Q: Which surface of the target does this binder cover?

A: The target is a DUF2789 domain-containing protein from Pseudomonadota. The binder, an 84-residue minibinder, lies across a short loop and a neighboring helical surface that mixes acidic, polar and nonpolar side chains.

Q: The target sequence is: MMIDGERNINMLFEQMGMDSDDASIEAFIQNHQLPQSVELSDAPFWSDSQRKFLKDEYHADAGWIEIIDELNTLLHKDAMDAQKLTK

The starting binder is: SPVLTEEEVKELLKVLKKLIKMQQKGKIAEVGIFNNIKLFLEERGYKINKEGERILRRALRKALKYNDPETHKEFIEQAKRVVQ

Folding the sequences together gives this model.
Amino acid sequence: MMIDGERNINMLFEQMGMDSDDASIEAFIQNHQLPQSVELSDAPFWSDSQRKFLKDEYHADAGWIEIIDELNTLLHKDAMDAQKLTK
Amino acid sequence: SPVLTEEEVKELLKVLKKLIKMQQKGKIAEVGIFNNIKLFLEERGYKINKEGERILRRALRKALKYNDPETHKEFIEQAKRVVQ
């Protein structure tokens, strides 16, 4: 049963055709870190359909905006941590 | 309750304008700007929950899109609202 409007990152990965268990998501995040100059939807590792989904759903009124923002934050964690260490 | 000081408000506005200049030069994306804003707040002992992040990120998007005093002021007002 799905609670309407209650989406999570596992559902996002499933919708994008990726392994969606917690371990697979954690591994993806660790292996696909982005520099601060690269937006999530511009990352080179997306397929054309994945990139289109991210861009389309981000501009829609559907409930994916906050989940996509969360993934975007997670994919920049290493760059953020490095900035904290160096100032 | 924690409240951004007048000095911190002035500093945050200056940081926002610097980051916008960096974005115009292609050196930082919107996500990087938001991460720097979060760092600014965290360094000063403030916390933002998930709802606050959502609110602040939406205000940031408007400030970057329009880049005018009104949206910059609105961004500051939302930062004041969401810090804990």

What kind of evidence are we discussing?

A: Structures and outcomes alike are in silico predictions, reflecting a model's assessment of the interface rather than any measurement. Each variant is built on the best design so far, the incumbent, and compared with it.

Q: What does A29L+E42N do?

A: It is predicted to destabilize the complex. In a binder loop, Ala29 makes a backbone-to-backbone hydrogen bond with target Gln36 and rests against Ser37 and Glu39. Glu42, in the binder's second helix, only grazes target Lys84. The variant cannot be placed reliably. Leucine may crowd the loop, but the two substitutions are not tested separately.

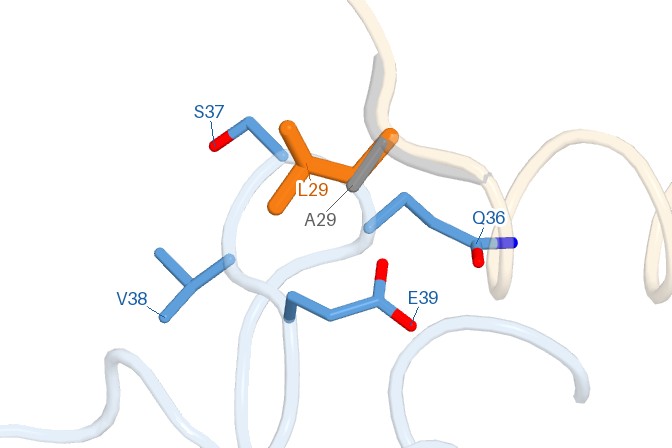
A29L is overlaid on the earlier design's pose, with the old side chain gray, the new one orange, and target Gln36, Ser37, Val38 and Glu39 blue. Only one of the repeated predictions is pictured each time, with dashes for its possible hydrogen bonds; a bond that most other predictions lack is treated as absent in the text.

Q: What about R57H?

A: Predicted binding is about the same, so the incumbent stays. Arg57, in the binder's third helix, forms a salt bridge with target Asp69. Histidine is shorter and mostly neutral, but its placement is uncertain, and the contacts do not explain the tolerance.

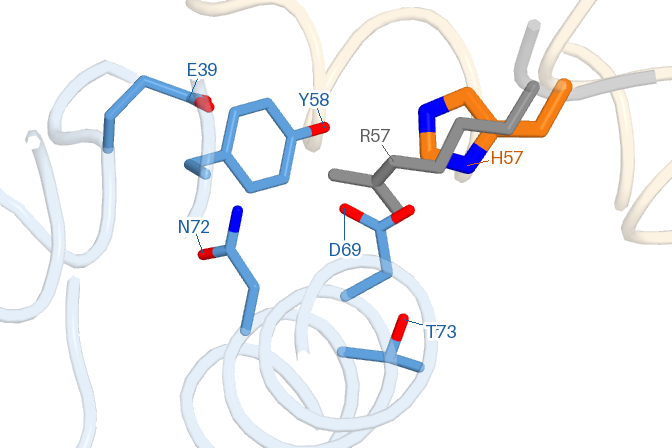
R57H is shown with target Glu39, Tyr58, Asp69, Asn72 and Thr73.

Q: And N35Q?

A: It leaves predicted stability essentially unchanged and is not kept. Asn35, in the binder's second helix, lies against target Met80. Glutamine offers the same amide on a longer arm, which may explain the similar result, though no dependable pose emerges.

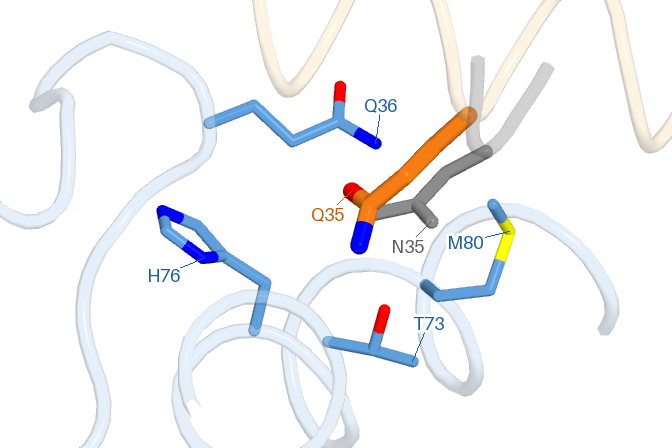
N35Q is shown with target Gln36, Thr73, His76 and Met80.

Q: How does I28Q fare?

A: This substitution is predicted to diminish binding. Ile28, in the binder loop, leans on target Gln36. The variant has no clear docking arrangement, so it is only an inference that a polar amide serves less well here than a nonpolar side chain.

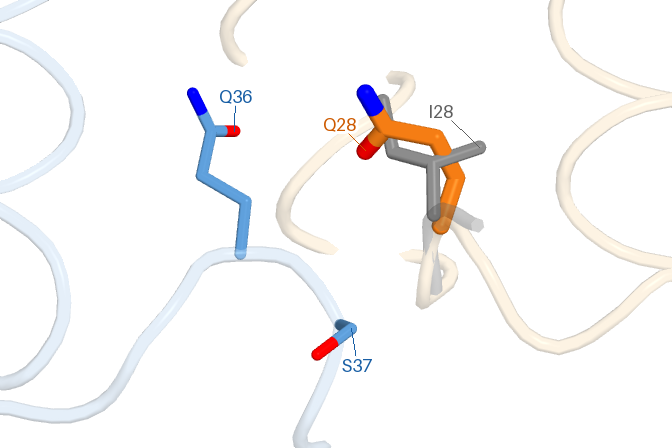
I28Q appears beside target Gln36 and Ser37.

Q: What happens with the charge reversal K38E?

A: Predicted binding holds level, and the incumbent remains. Lys38, in the binder's second helix, just brushes target Thr73, and glutamate makes no lasting contact. The position seems too peripheral for its charge to matter much.

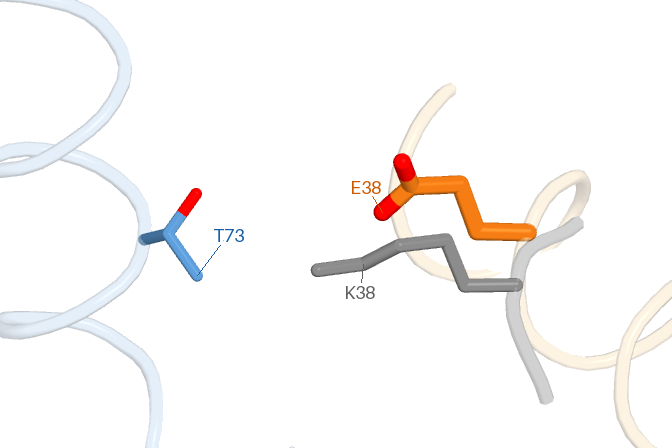
K38E appears with target Thr73.

Q: What about A29G?

A: Glycine is predicted to destabilize the complex. It removes the binder methyl group beside target Ser37 and Glu39, and the pose becomes uncertain. Glycine could in principle keep the backbone hydrogen bond to target Gln36, so lost packing or a floppier loop is a plausible cause.

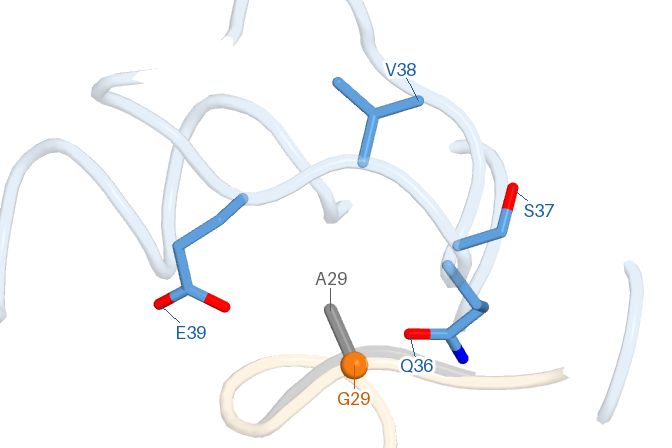
A29G is overlaid on the earlier design's pose, with target Gln36, Ser37, Val38 and Glu39.

Q: And V31F?

A: It is predicted to diminish binding. Val31, near the start of the binder's second helix, hydrogen-bonds through its backbone to target Glu39 and nestles among Glu39, Asn72 and His76. The variant finds no convincing placement, perhaps because an aromatic ring is too large for that space.

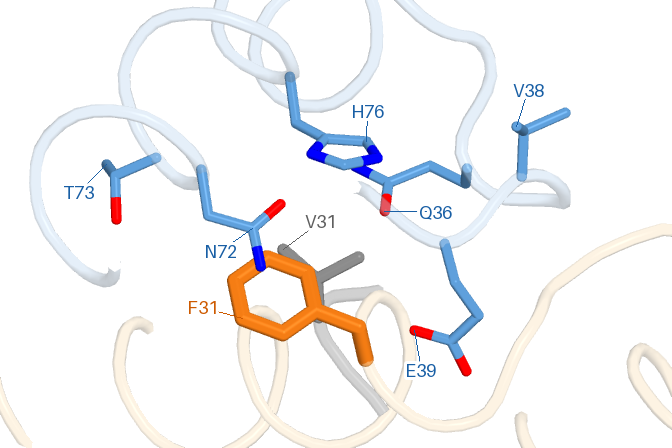
V31F is shown with target Glu39, Asn72, Thr73 and His76.

Q: What does L16I do?

A: The prediction hardly moves, and leucine stays. In the binder's first helix, neither side chain makes sustained contact with the target, and the two are alike in size and hydrophobicity.

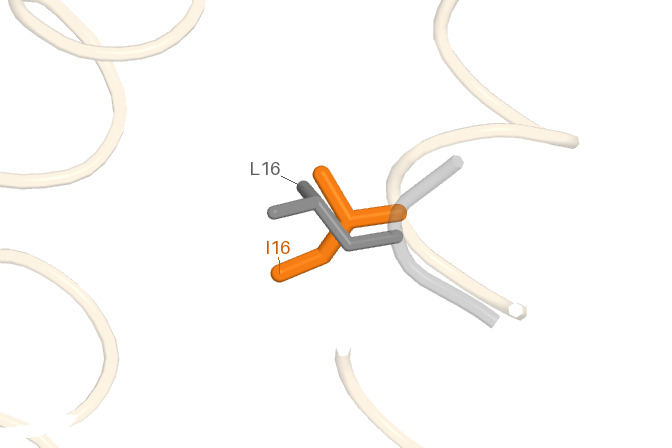
L16I is shown with no target residue close enough to draw.

Q: How about I28M?

A: It is predicted to be roughly neutral and is not adopted. Binder Met28 lies against target Gln36 just as isoleucine does. Taken with I28Q, this suggests that nonpolar character matters more here than exact shape.

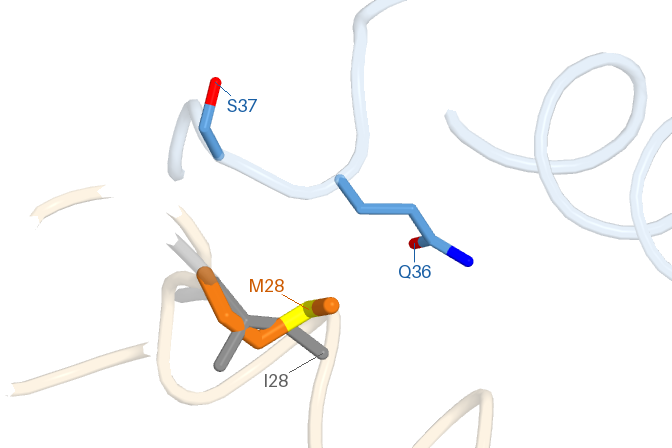
I28M appears beside target Gln36 and Ser37.

Q: What comes of G32T+E42W?

A: The pair is predicted to destabilize the complex. Both positions are in the binder's second helix, where Gly32 scarcely reaches target Gln36 and Glu42 skims target Lys84. Threonine's branching is often awkward in a helix, and tryptophan adds considerable bulk. With no trustworthy pose and no separate variants, neither can be singled out.

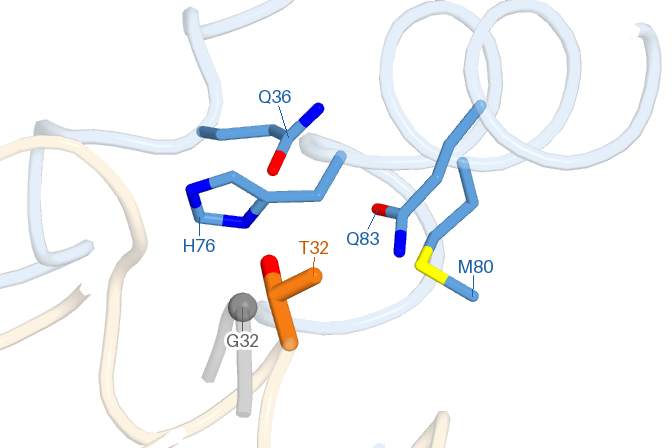
G32T is shown with target Gln36, His76, Met80 and Gln83.

Q: And E30M+V31P?

A: It is predicted to boost binding greatly and becomes the incumbent. At the start of the binder's second helix, Met30 keeps the backbone hydrogen bond that Glu30 makes to target Glu39. Pro31, which has no backbone amide hydrogen, gives up valine's bond to that residue and sits against target Asn72, Thr73, His76 and Met80.

The binder also shifts. Its Gln23 gains a hydrogen bond to target Glu39, and its Arg61 gains a salt bridge with target Asp61 and contact with Ile65. Meanwhile, binder Asn36 loses its hydrogen bond to target Gln83, and binder Leu39 leaves target Met80 and Lys84.

Proline often suits a helix's first turn, and methionine removes a negative charge near target Glu39. Either could help, but their shares cannot be separated.

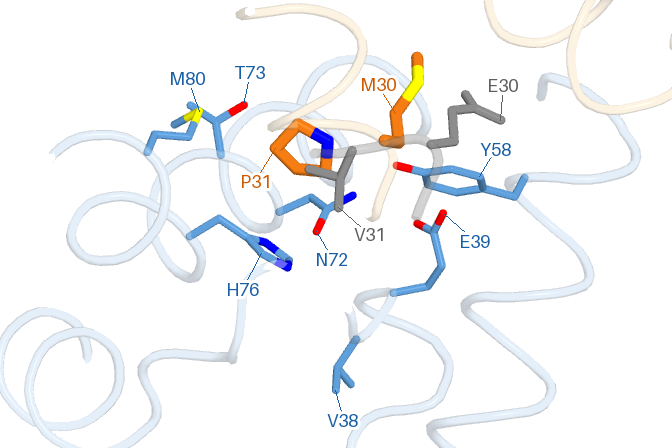
E30M+V31P is shown with target Glu39, Asn72, Thr73, His76 and Met80.

Q: What does P31Y do on that background?

A: It is predicted to destabilize the complex severely. Binder Pro31 fits against target Asn72, Thr73, His76 and Met80, whereas the tyrosine variant has no well-defined pose. As with phenylalanine, the likely lesson is that this spot cannot accommodate a large ring.

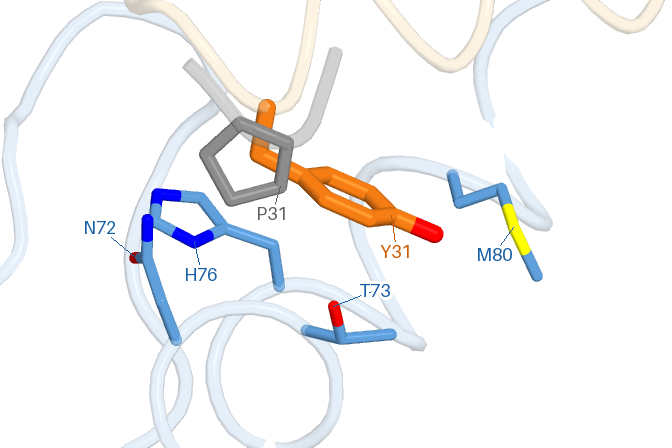
P31Y appears with target Asn72, Thr73, His76 and Met80.

Q: What about L39Y?

A: There is no appreciable change in predicted binding, so it is not carried forward. Leu39, in the binder's second helix, now only grazes target Lys87. Tyrosine makes fuller contact with that lysine, but packing at the very end of the target chain apparently adds little.

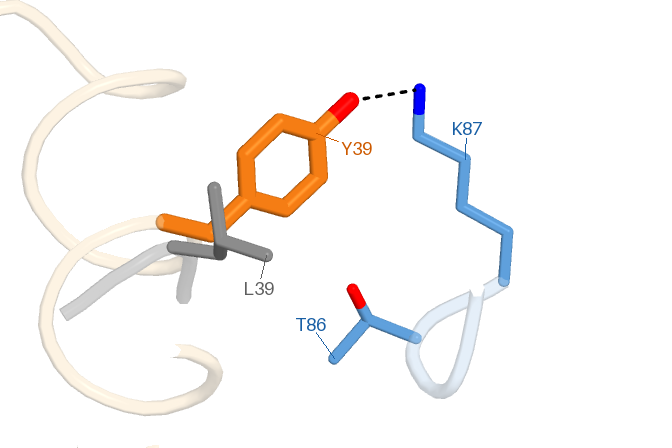
L39Y appears with target Thr86 and Lys87.

Q: How does G32M fare?

A: It is predicted to stabilize the complex substantially, and it joins E30M+V31P in the incumbent. Binder Gly32 hardly reaches target Met80 and Gln83, while methionine spreads across target Gln36, His76, Ala79, Met80 and Gln83. Binder Ala29 also gains contact with target His76, and binder Asn36 recovers its hydrogen bond to target Gln83.

A flexible, nonpolar side chain probably fills space that glycine leaves empty, and methionine also favors a helix more than glycine does. Since this substitution comes alone, the gain belongs to it.

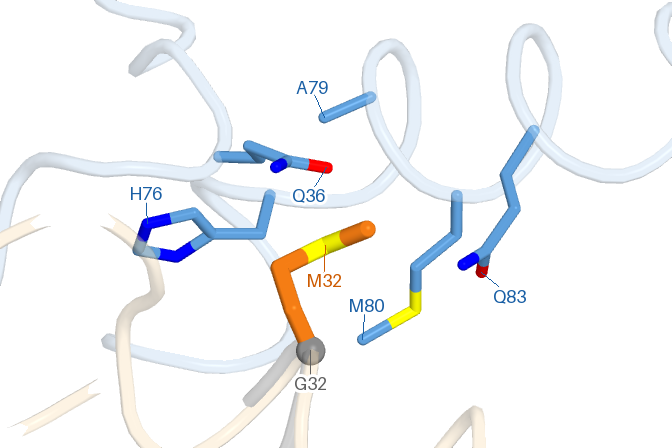
G32M is shown with target Gln36, His76, Ala79, Met80 and Gln83.

Q: And A29H?

A: Histidine is predicted to diminish binding sharply. In the incumbent, binder Ala29 pairs its backbone with that of target Gln36 and touches Glu39 and His76. Histidine instead hydrogen-bonds to the backbone of target Ser37 and lies along Ser37, Val38 and Glu39.

Binder Ile28 gains contact with target Gln36, as does binder Arg61 with target Asp69. However, binder Gln23 and Met30 both lose their hydrogen bonds to target Glu39, and binder Pro31 leaves target Thr73. The larger residue seems to make its new contacts at the expense of a better arrangement.

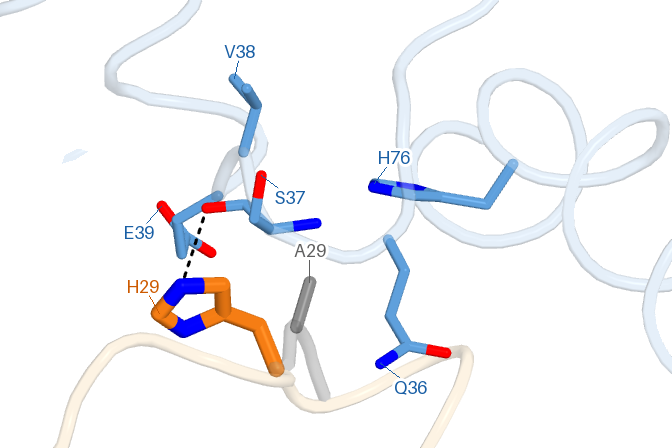
A29H is shown with target Gln36, Ser37, Val38, Glu39 and His76.

Q: What happens with A29T+P31E?

A: The combination is predicted to destabilize the complex markedly, and no reliable pose results. It replaces both the binder alanine beside the target loop and the binder proline against target Asn72, Thr73 and His76. Threonine may crowd the loop, and glutamate may be repelled by target Glu39 or Asp69, but neither effect is isolated.

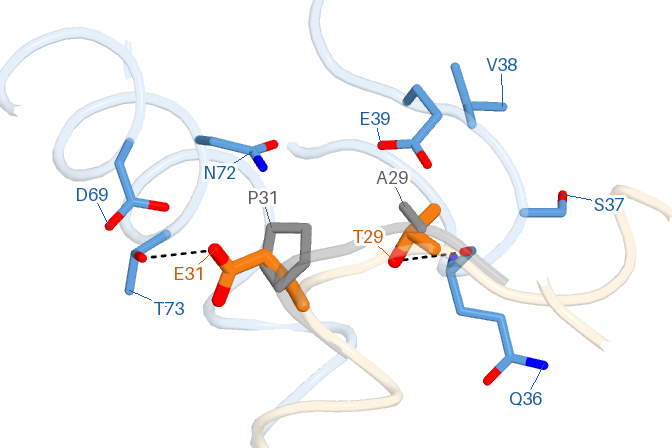
A29T+P31E appears with target Gln36, Glu39, Asp69, Asn72 and Thr73.

Q: What about G26Q+R61N?

A: It is predicted to diminish binding, so the incumbent stays. Binder loop position 26 only brushes target Ser37, whether as glycine or glutamine. Arg61, in the binder's third helix, forms salt bridges with target Asp61 and Asp69 and rests on Ile65, while asparagine offers hydrogen bonds to target Tyr58 and Asp69. Hydrogen bonds also disappear between binder Gln23 and target Glu39, and between binder Lys65 and the backbone of target His59.

Losing a long, positive side chain beside an acidic patch is a plausible cause, although replacing the loop glycine could also contribute.

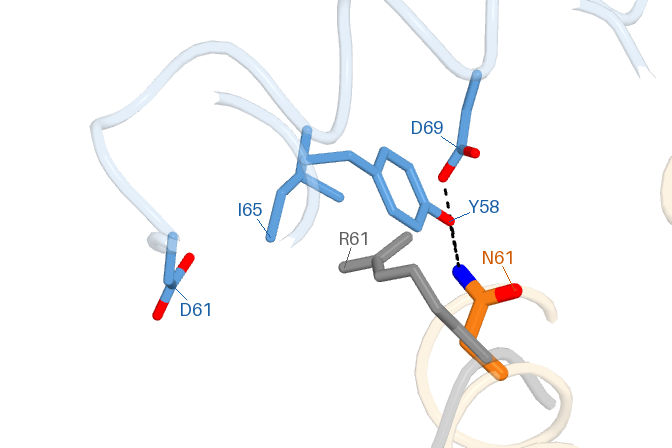
R61N is shown with target Tyr58, Asp61, Ile65 and Asp69.

Q: Which design is best overall?

A: The one carrying E30M+V31P+G32M. It is predicted to bind far better than the starting design, and its interface is modelled with confidence.

Its sequence is: SPVLTEEEVKELLKVLKKLIKMQQKGKIAMPMIFNNIKLFLEERGYKINKEGERILRRALRKALKYNDPETHKEFIEQAKRVVQ

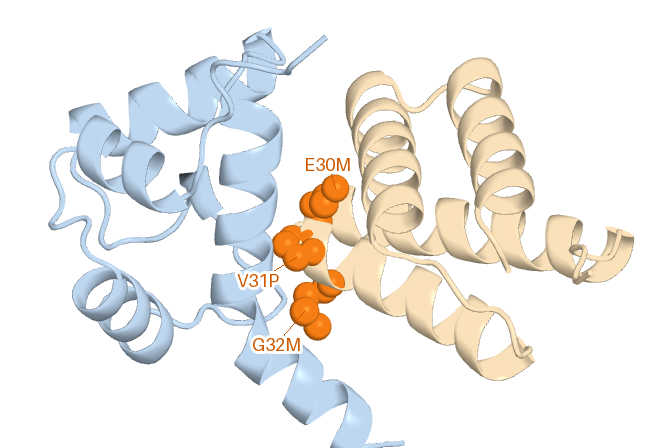
The whole final complex has the target in pale blue and the binder in pale orange, with side chains that differ from the start as orange spheres.

Q: So what does this target want from a binder?

A: The predictions favor a close fit across binder positions 29 to 32. Position 29 does best as alanine, with its backbone paired to target Gln36. Methionine at 30 and proline at 31 are favored as a pair, the former bonding through its backbone to target Glu39 and the latter fitting compactly against target Asn72, Thr73 and His76. At binder position 32, a long, flexible, nonpolar methionine covers the surface around target His76, Ala79 and Met80.

Around that core, the favored binder keeps position 28 nonpolar. Its Gln23 hydrogen-bonds to target Glu39, and its Asn35 and Asn36 to target Gln83. Its third helix presents arginines to the acidic patch, notably Arg61 to target Asp61 and Asp69, though that arginine's contribution is never tested alone.

In the binder, the predictions argue against glycine or bulky residues at 29, aromatic rings at 31 and glutamine at 28. The substitutions tried at binder positions 16, 35, 38, 39 and 57 make little predicted difference.